Scientist: This site mixes acidic side chains, arginines and apolar patches across helices and a strand, so a binder has to satisfy charged groups while covering greasy ones. The target is barstar, the inhibitor of the ribonuclease barnase, from Crossiella, and the binder is a nanobody, numbered sequentially along its chain.

The target sequence is: MTPVEHVVDGSTLRTGRAALAAFAEALSFPDYFGGNLDALYDCLTDLSWLPAVEHHVHWTHAEVLRRNDPDAFAGISEVLADAVAANPLLTVRVTA

The starting nanobody is: EVQLVESGGGLVQAGGSLRLSCVASGIDISDSTLAWYRQPPGNERDWVATISGTATLYADSVKGRFTVSRDNAKNTLYLQMNSLEPEDTATYYCWDYENRIWGQGTLVTVSS

Co-folded model of the target and the binder:
Amino acid sequence: MTPVEHVVDGSTLRTGRAALAAFAEALSFPDYFGGNLDALYDCLTDLSWLPAVEHHVHWTHAEVLRRNDPDAFAGISEVLADAVAANPLLTVRVTA
Amino acid sequence: EVQLVESGGGLVQAGGSLRLSCVASGIDISDSTLAWYRQPPGNERDWVATISGTATLYADSVKGRFTVSRDNAKNTLYLQMNSLEPEDTATYYCWDYENRIWGQGTLVTVSS
Repeated sequence: MTPVEHVVDGSTLRTGRAALAAFAEALSFPDYFGGNLDALYDCLTDLSWLPAVEHHVHWTHAEVLRRNDPDAFAGISEVLADAVAANPLLTVRVTA
Repeated sequence: EVQLVESGGGLVQAGGSLRLSCVASGIDISDSTLAWYRQPPGNERDWVATISGTATLYADSVKGRFTVSRDNAKNTLYLQMNSLEPEDTATYYCWDYENRIWGQGTLVTVSS
């Protein structure tokens, strides 16, 4: 089975709101996505609107959020780790 | 009171290895999501790794060289650092996401 690759381009994501929206776009989150950390976790552990294969998420330029909104970076990184632990089809790579 | 205490830092030559410890008190790390950060001299804190359950996310710059683990019986988080490079020189901190608490840090210096 060929994994699906998803890129979250972080080069302009300076706020948690912008980053959450970028994840929603990259993974085609449903219209009911609430734009918060709990919603991010719920969607990442669901993924039922996508093919039932491995999903590889690559968050690039993640230092942009870390520098500009460190609390949001911490919250998102926590959710990403929790979601990967809970969803065997999800992997995440975070690069600067 | 909740405390995180890092130790194991020191001076090491490039290519060497160190294991850092973060001893927790006041929380049970077995169910915690925890992270390692580092602060190079003169720079901001930089994310190193996050562990939740058995899943670990690593910054790309340390992937393959660093390994996070924990010993629940000792309530201790570890960072095994191999193939150290001068760019790894920093004060290393552990972080507890739930309580938003840092340790005091432990200094790692990698000489060429």

Colleague: All structures and outcomes here are computed rather than measured, with each effect resting on a model's assessment of the interface. Initially, the binder's CDRs lie along the target helix carrying A74, E78, A81 and D82. In the framework, W47 rests on target F73 and V94, while D46 and D60 pair with target R66 and R93.

Scientist: The first step is E98K, in CDR3. What is the predicted consequence for binding?

Colleague: Improvement. Neither side chain makes a lasting contact with the target, so contacts don't explain it. A more positive loop may suit the acidic surface nearby. E98K enters the running best.

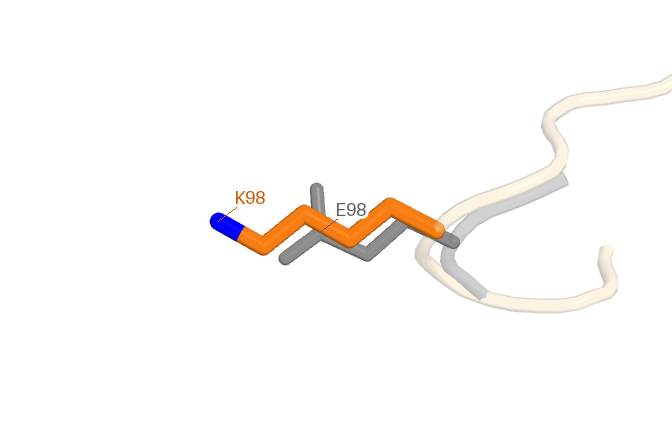
E98K, with no target residue near enough to draw; close-ups show the old side chain in gray, the new one in orange and target residues in blue. Dashes in these pictures mark polar contacts in a single prediction; the description keeps to bonds found in a majority of the models.

Scientist: After A55P, in CDR2, does predicted binding go down?

Colleague: Yes, sharply. The alanine touches target V84 and A85, whereas the proline variant cannot be placed reliably. Proline restricts the backbone and removes its amide hydrogen, which may distort this turn. Alanine stays.

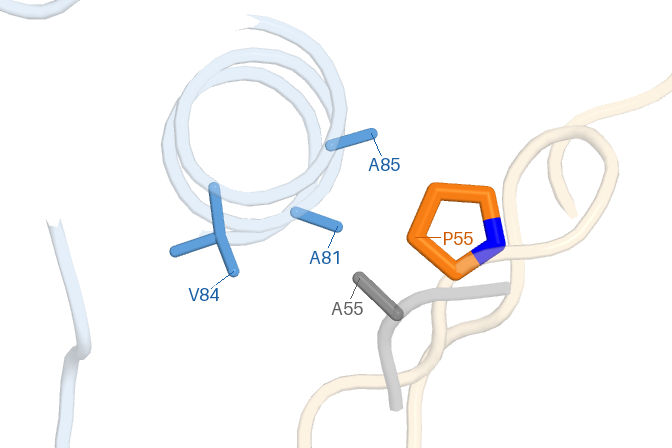
A55P beside target A81, V84 and A85.

Scientist: Is the Y97F variant, in CDR3, expected to be a stronger binder?

Colleague: No, a far weaker one. The tyrosine lies against target A74 and E78 and hydrogen-bonds to S77. Phenylalanine lacks only the hydroxyl, yet the binding mode becomes uncertain. This partly polar spot probably favors a side chain that can donate a hydrogen bond. The substitution is dropped.

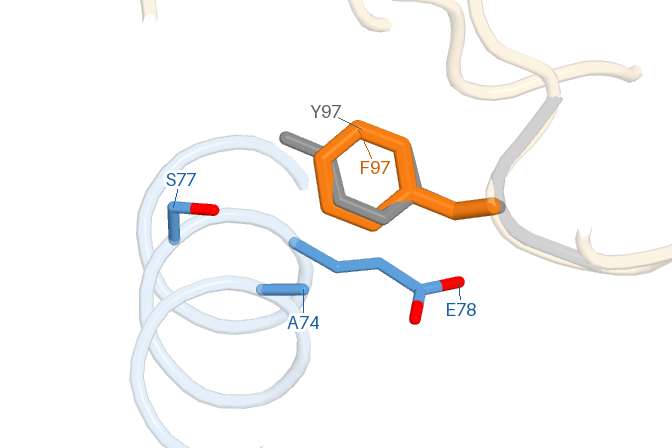
Y97F laid onto the earlier pose, with target A74, S77 and E78.

Scientist: What is the predicted effect of L57F, in CDR2?

Colleague: A steep decline. The leucine nestles against target L80, A81 and V92, and with phenylalanine no dependable arrangement emerges. Both are hydrophobic, so I suspect shape: a broad, rigid ring may not fit where the branched chain does. Leucine remains.

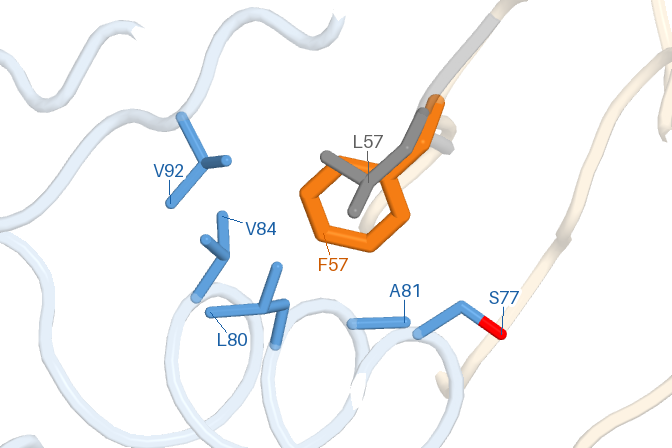
L57F laid onto the earlier pose, with target S77, L80, A81, V84 and V92.

Scientist: Does Y97N lower the modelled binding?

Colleague: No, it raises it. The ring's contacts and the bond to target S77 give way to a hydrogen bond with the backbone of A74. The neighbors adjust: binder T33 switches its hydrogen bond from D82 to E78, binder Y37 meets R66, and target A81 trades contact with binder T50 and S52 for A55. A small polar donor may let the surfaces settle together better. The running best now carries E98K+Y97N.

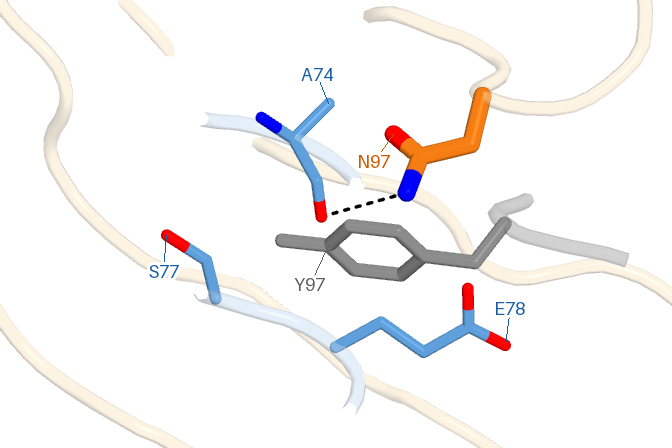
Y97N with target A74, S77 and E78.

Scientist: Does R100Y, in CDR3, give a stronger binder in the model?

Colleague: No, a weaker one. The arginine both touches target D71 and forms a salt bridge with it. Tyrosine keeps the touch but has no positive charge, which likely accounts for the loss. Arginine is retained.

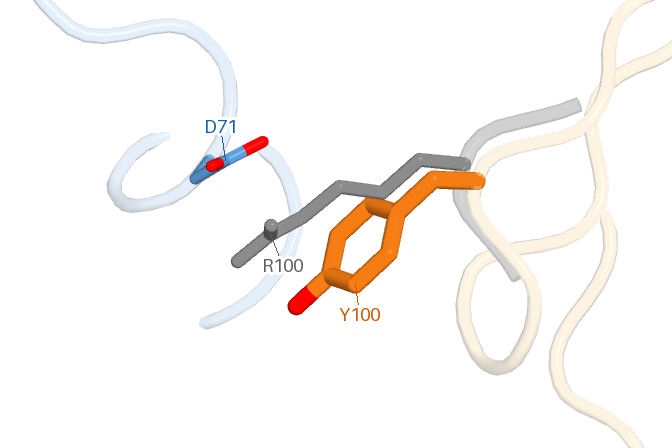
R100Y next to target D71.

Scientist: How would you sum up the prediction for A55S+L57E, both in CDR2?

Colleague: A large decline. Binder A55 touches target A81, and L57 covers S77, L80, A81 and V92, but the variant has no trustworthy placement. Burying a carboxylate on that mostly apolar patch would be costly, though the serine's share can't be separated. Neither is kept.

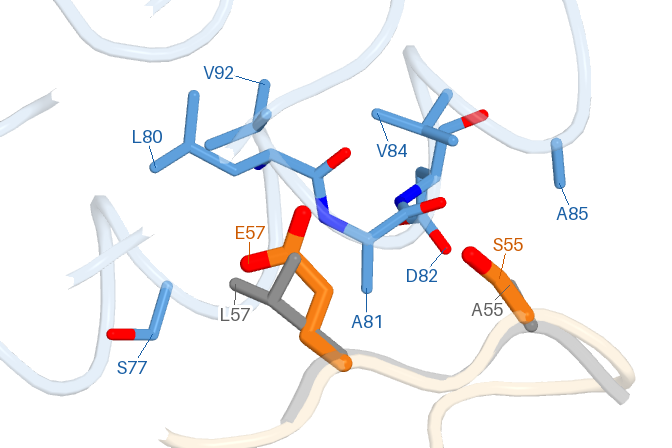
A55S+L57E laid onto the earlier pose, with target residues including L80, A81, A85 and V92.

Scientist: With T50I+R100L, does predicted binding fall?

Colleague: Yes, a long way. T50, in CDR2, only grazes target S77 and E78, while R100 pairs with D71. The variant's position on the target is unresolved. Leucine cannot form the salt bridge, and isoleucine adds apolar bulk near polar groups, so either could contribute. Both are discarded.

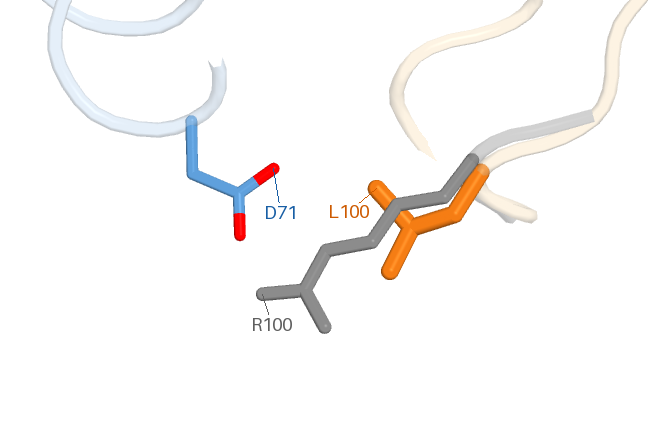
R100L, from T50I+R100L, laid onto the earlier pose beside target D71.

Scientist: Is S52P+N97D predicted to bind more strongly?

Colleague: No, much more weakly, and with no convincing docked arrangement. S52, in CDR2, hydrogen-bonds to target D82, and N97 to the backbone of A74. Neither replacement side chain can donate such a bond, and aspartate brings negative charge near target E78. Those are plausible causes, untested separately. The running best stands.

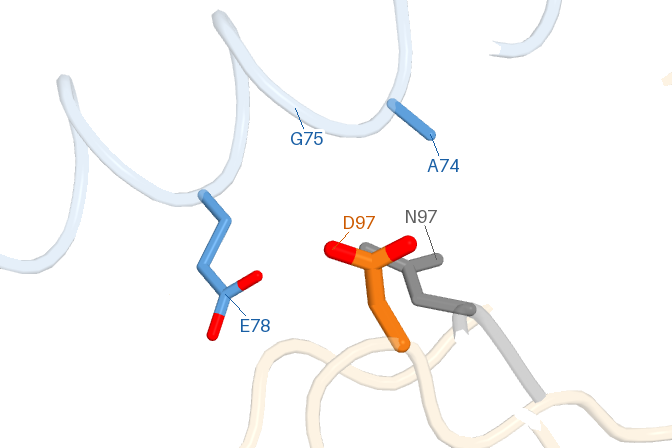
N97D, from S52P+N97D, with target A74, G75 and E78.

Scientist: And the computed consequence of T33V+N97Y, briefly?

Colleague: A severe decline. At position 33, in CDR1, valine still touches target E78 but cannot make threonine's hydrogen bond. Tyrosine recovers its old contacts with A74, S77 and E78 in place of the backbone bond. Binder T50 and S52 return to target A81, while binder Y37, A55 and L57 lose contact with R66, A81 and S77, respectively. This undoes a favorable substitution, so valine's own cost is unclear. The pair is dropped.

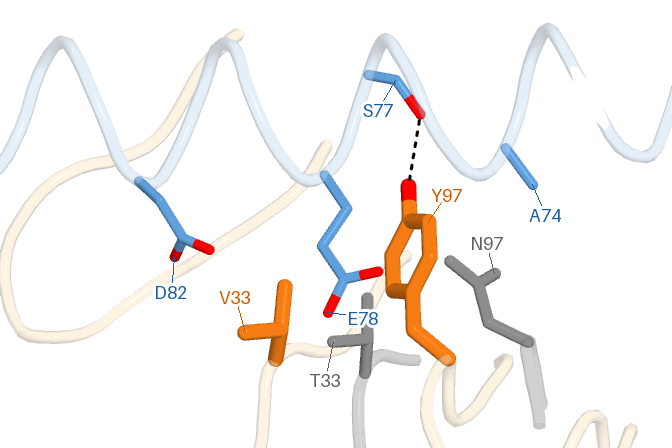
T33V+N97Y with target A74, S77, E78 and D82.

Scientist: Does binding go down in the model after T56I+R100Q?

Colleague: Yes, greatly. T56, in CDR2, only brushes target A81, and isoleucine finds no regular partner. Glutamine loses arginine's hold on target D71, and binder N97 loses its bond to A74. That fits a role for R100 in steadying CDR3, although the isoleucine may also matter. Neither carries forward.

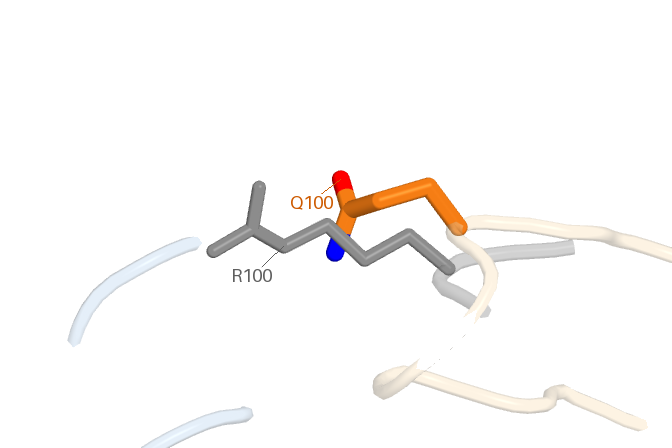
R100Q, from T56I+R100Q, with the old binder laid onto the new pose and no target residue near enough to draw.

Scientist: Should we expect a stronger binder from S52Y+W95I?

Colleague: No, a far weaker one is predicted, in a different orientation. Instead of serine's bond to target D82, tyrosine bonds to the backbone of target S28 and touches S28, P30 and W49. In CDR3, W95 skims target A74, while isoleucine makes no consistent contact. The tyrosine may be too large for the original site, or losing tryptophan may reshape CDR3. Both are set aside.

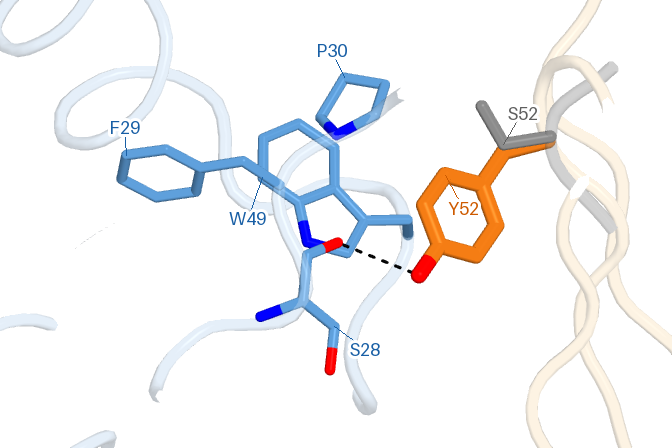
S52Y, from S52Y+W95I, with the old binder laid onto the new pose near target S28, F29, P30 and W49.

Scientist: What is the predicted outcome for L57Q?

Colleague: A marked decline. Leucine's contacts with target S77, L80, A81 and V92 give way to an ill-defined complex. Glutamine is fairly similar in size but polar. Together with the phenylalanine result, this suggests that the patch wants both aliphatic character and a close fit. L57 stays.

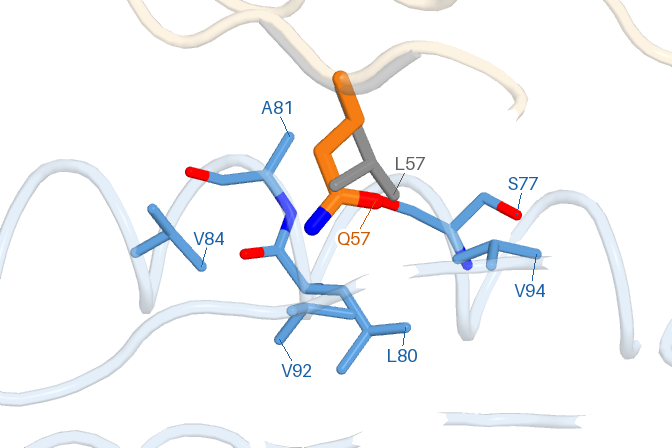
L57Q laid onto the earlier pose, with target S77, L80, A81, V84, V92 and V94.

Scientist: Does N97Y+N99H, both in CDR3, reduce the expected binding?

Colleague: Yes, heavily. Tyrosine again swaps the backbone bond for contacts with target A74, S77 and E78, and position 99 has no stable partner with either residue. Binder Y37 leaves target R66, and R100 fits less closely against D71. The return to tyrosine probably contributes, but an indirect effect of histidine can't be excluded. The running best is unchanged.

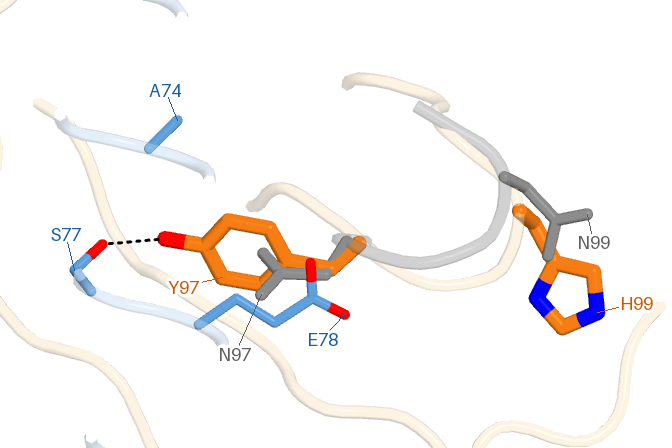
N97Y+N99H, with the old binder laid onto the new pose, beside target A74, S77 and E78.

Scientist: Is A55G+N97K a stronger binder, by prediction?

Colleague: Yes, stronger. Lysine gives up the backbone bond, lies along target A74 and E78, and forms a salt bridge with E78. Glycine trades alanine's contact with A81 for a light brush against A81, D82 and A85. Binder T54 gains a hydrogen bond to target D82, L57 reaches V94 and W95 meets A74, though R100 is less snug against D71. Charge pairing and a more flexible turn could both help, so neither gets sole credit. Both join the running best.

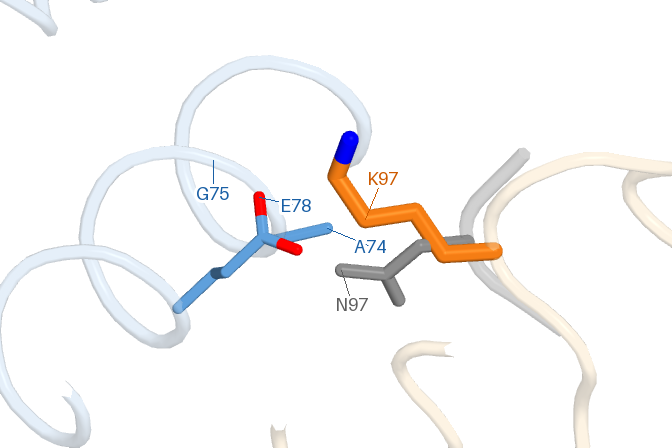
N97K, from A55G+N97K, with target A74, G75 and E78.

Scientist: What change in binding is predicted for A59F, at the end of CDR2?

Colleague: None, or close to it. Alanine hardly reaches target V94, while phenylalanine lies against V94, T95 and A96. The added contact brings no clear benefit, perhaps because it sits at the exposed rim. Alanine is kept.

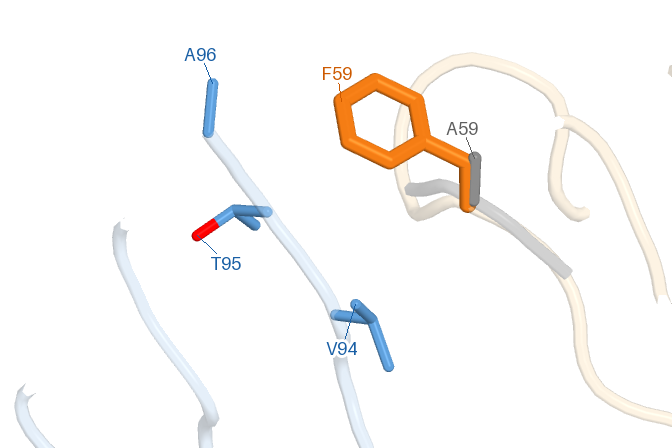
A59F with target V94, T95 and A96.

Scientist: After L57P+K97N, does predicted binding drop?

Colleague: Yes, steeply, and the model cannot settle on a placement. Proline replaces the leucine spanning target S77, L80, A81, V92 and V94, and asparagine removes the salt bridge to E78. Asparagine serves well in an earlier design, so I suspect the proline more, though it isn't isolated. Neither is adopted.

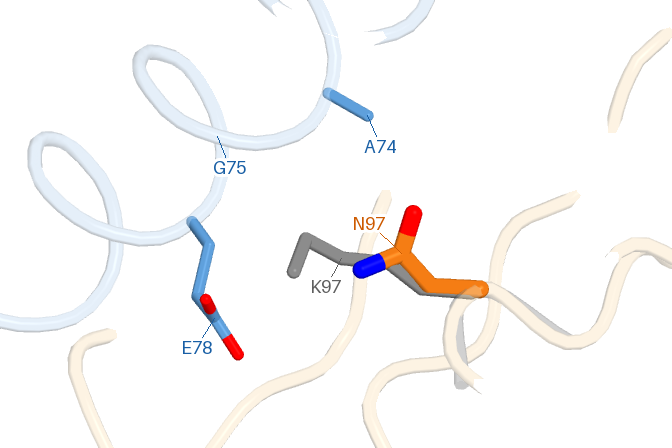
K97N, from L57P+K97N, laid onto the earlier pose with target A74, G75 and E78.

Scientist: Which design comes out best overall?

Colleague: The one carrying A55G+Y97K+E98K relative to the start. Its predicted binding is far better, and its interface is modelled with confidence.

Its sequence is: EVQLVESGGGLVQAGGSLRLSCVASGIDISDSTLAWYRQPPGNERDWVATISGTGTLYADSVKGRFTVSRDNAKNTLYLQMNSLEPEDTATYYCWDKKNRIWGQGTLVTVSS

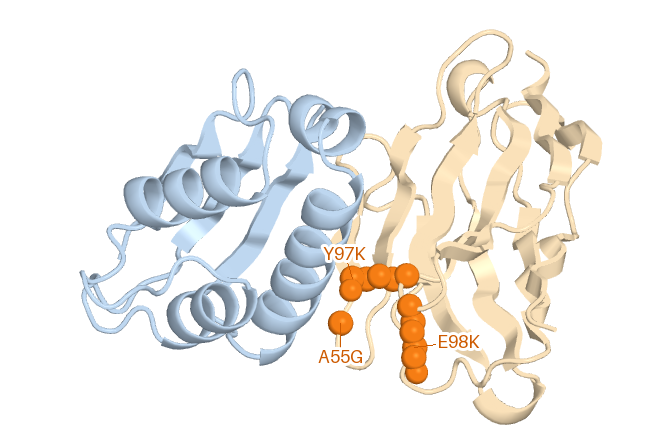
The final complex, with the target in pale blue, the binder in pale orange and side chains that differ from the start as orange spheres.

Scientist: So what does this target want from a binder?

Colleague: The predictions favor an apolar anchor flanked by hydrogen-bond donors and positive charges. Binder L57 covers the patch around target L80, A81, V92 and V94, with W47 on F73 and V94. Along the acidic helix, binder K97 pairs with E78 and R100 with D71, while the small hydroxyl residues T33, S52 and T54 bond to E78 or D82. In the framework, E44 and D60 meet target R67 and R93, although no step tests them.

They also favor a small residue at binder position 55, lysine over glutamate at 98, and lysine or asparagine at 97. They argue against proline at 55, an aromatic or polar replacement for L57, phenylalanine at 97 and removing the charge at 100. Extra bulk at 59 brings no predicted gain.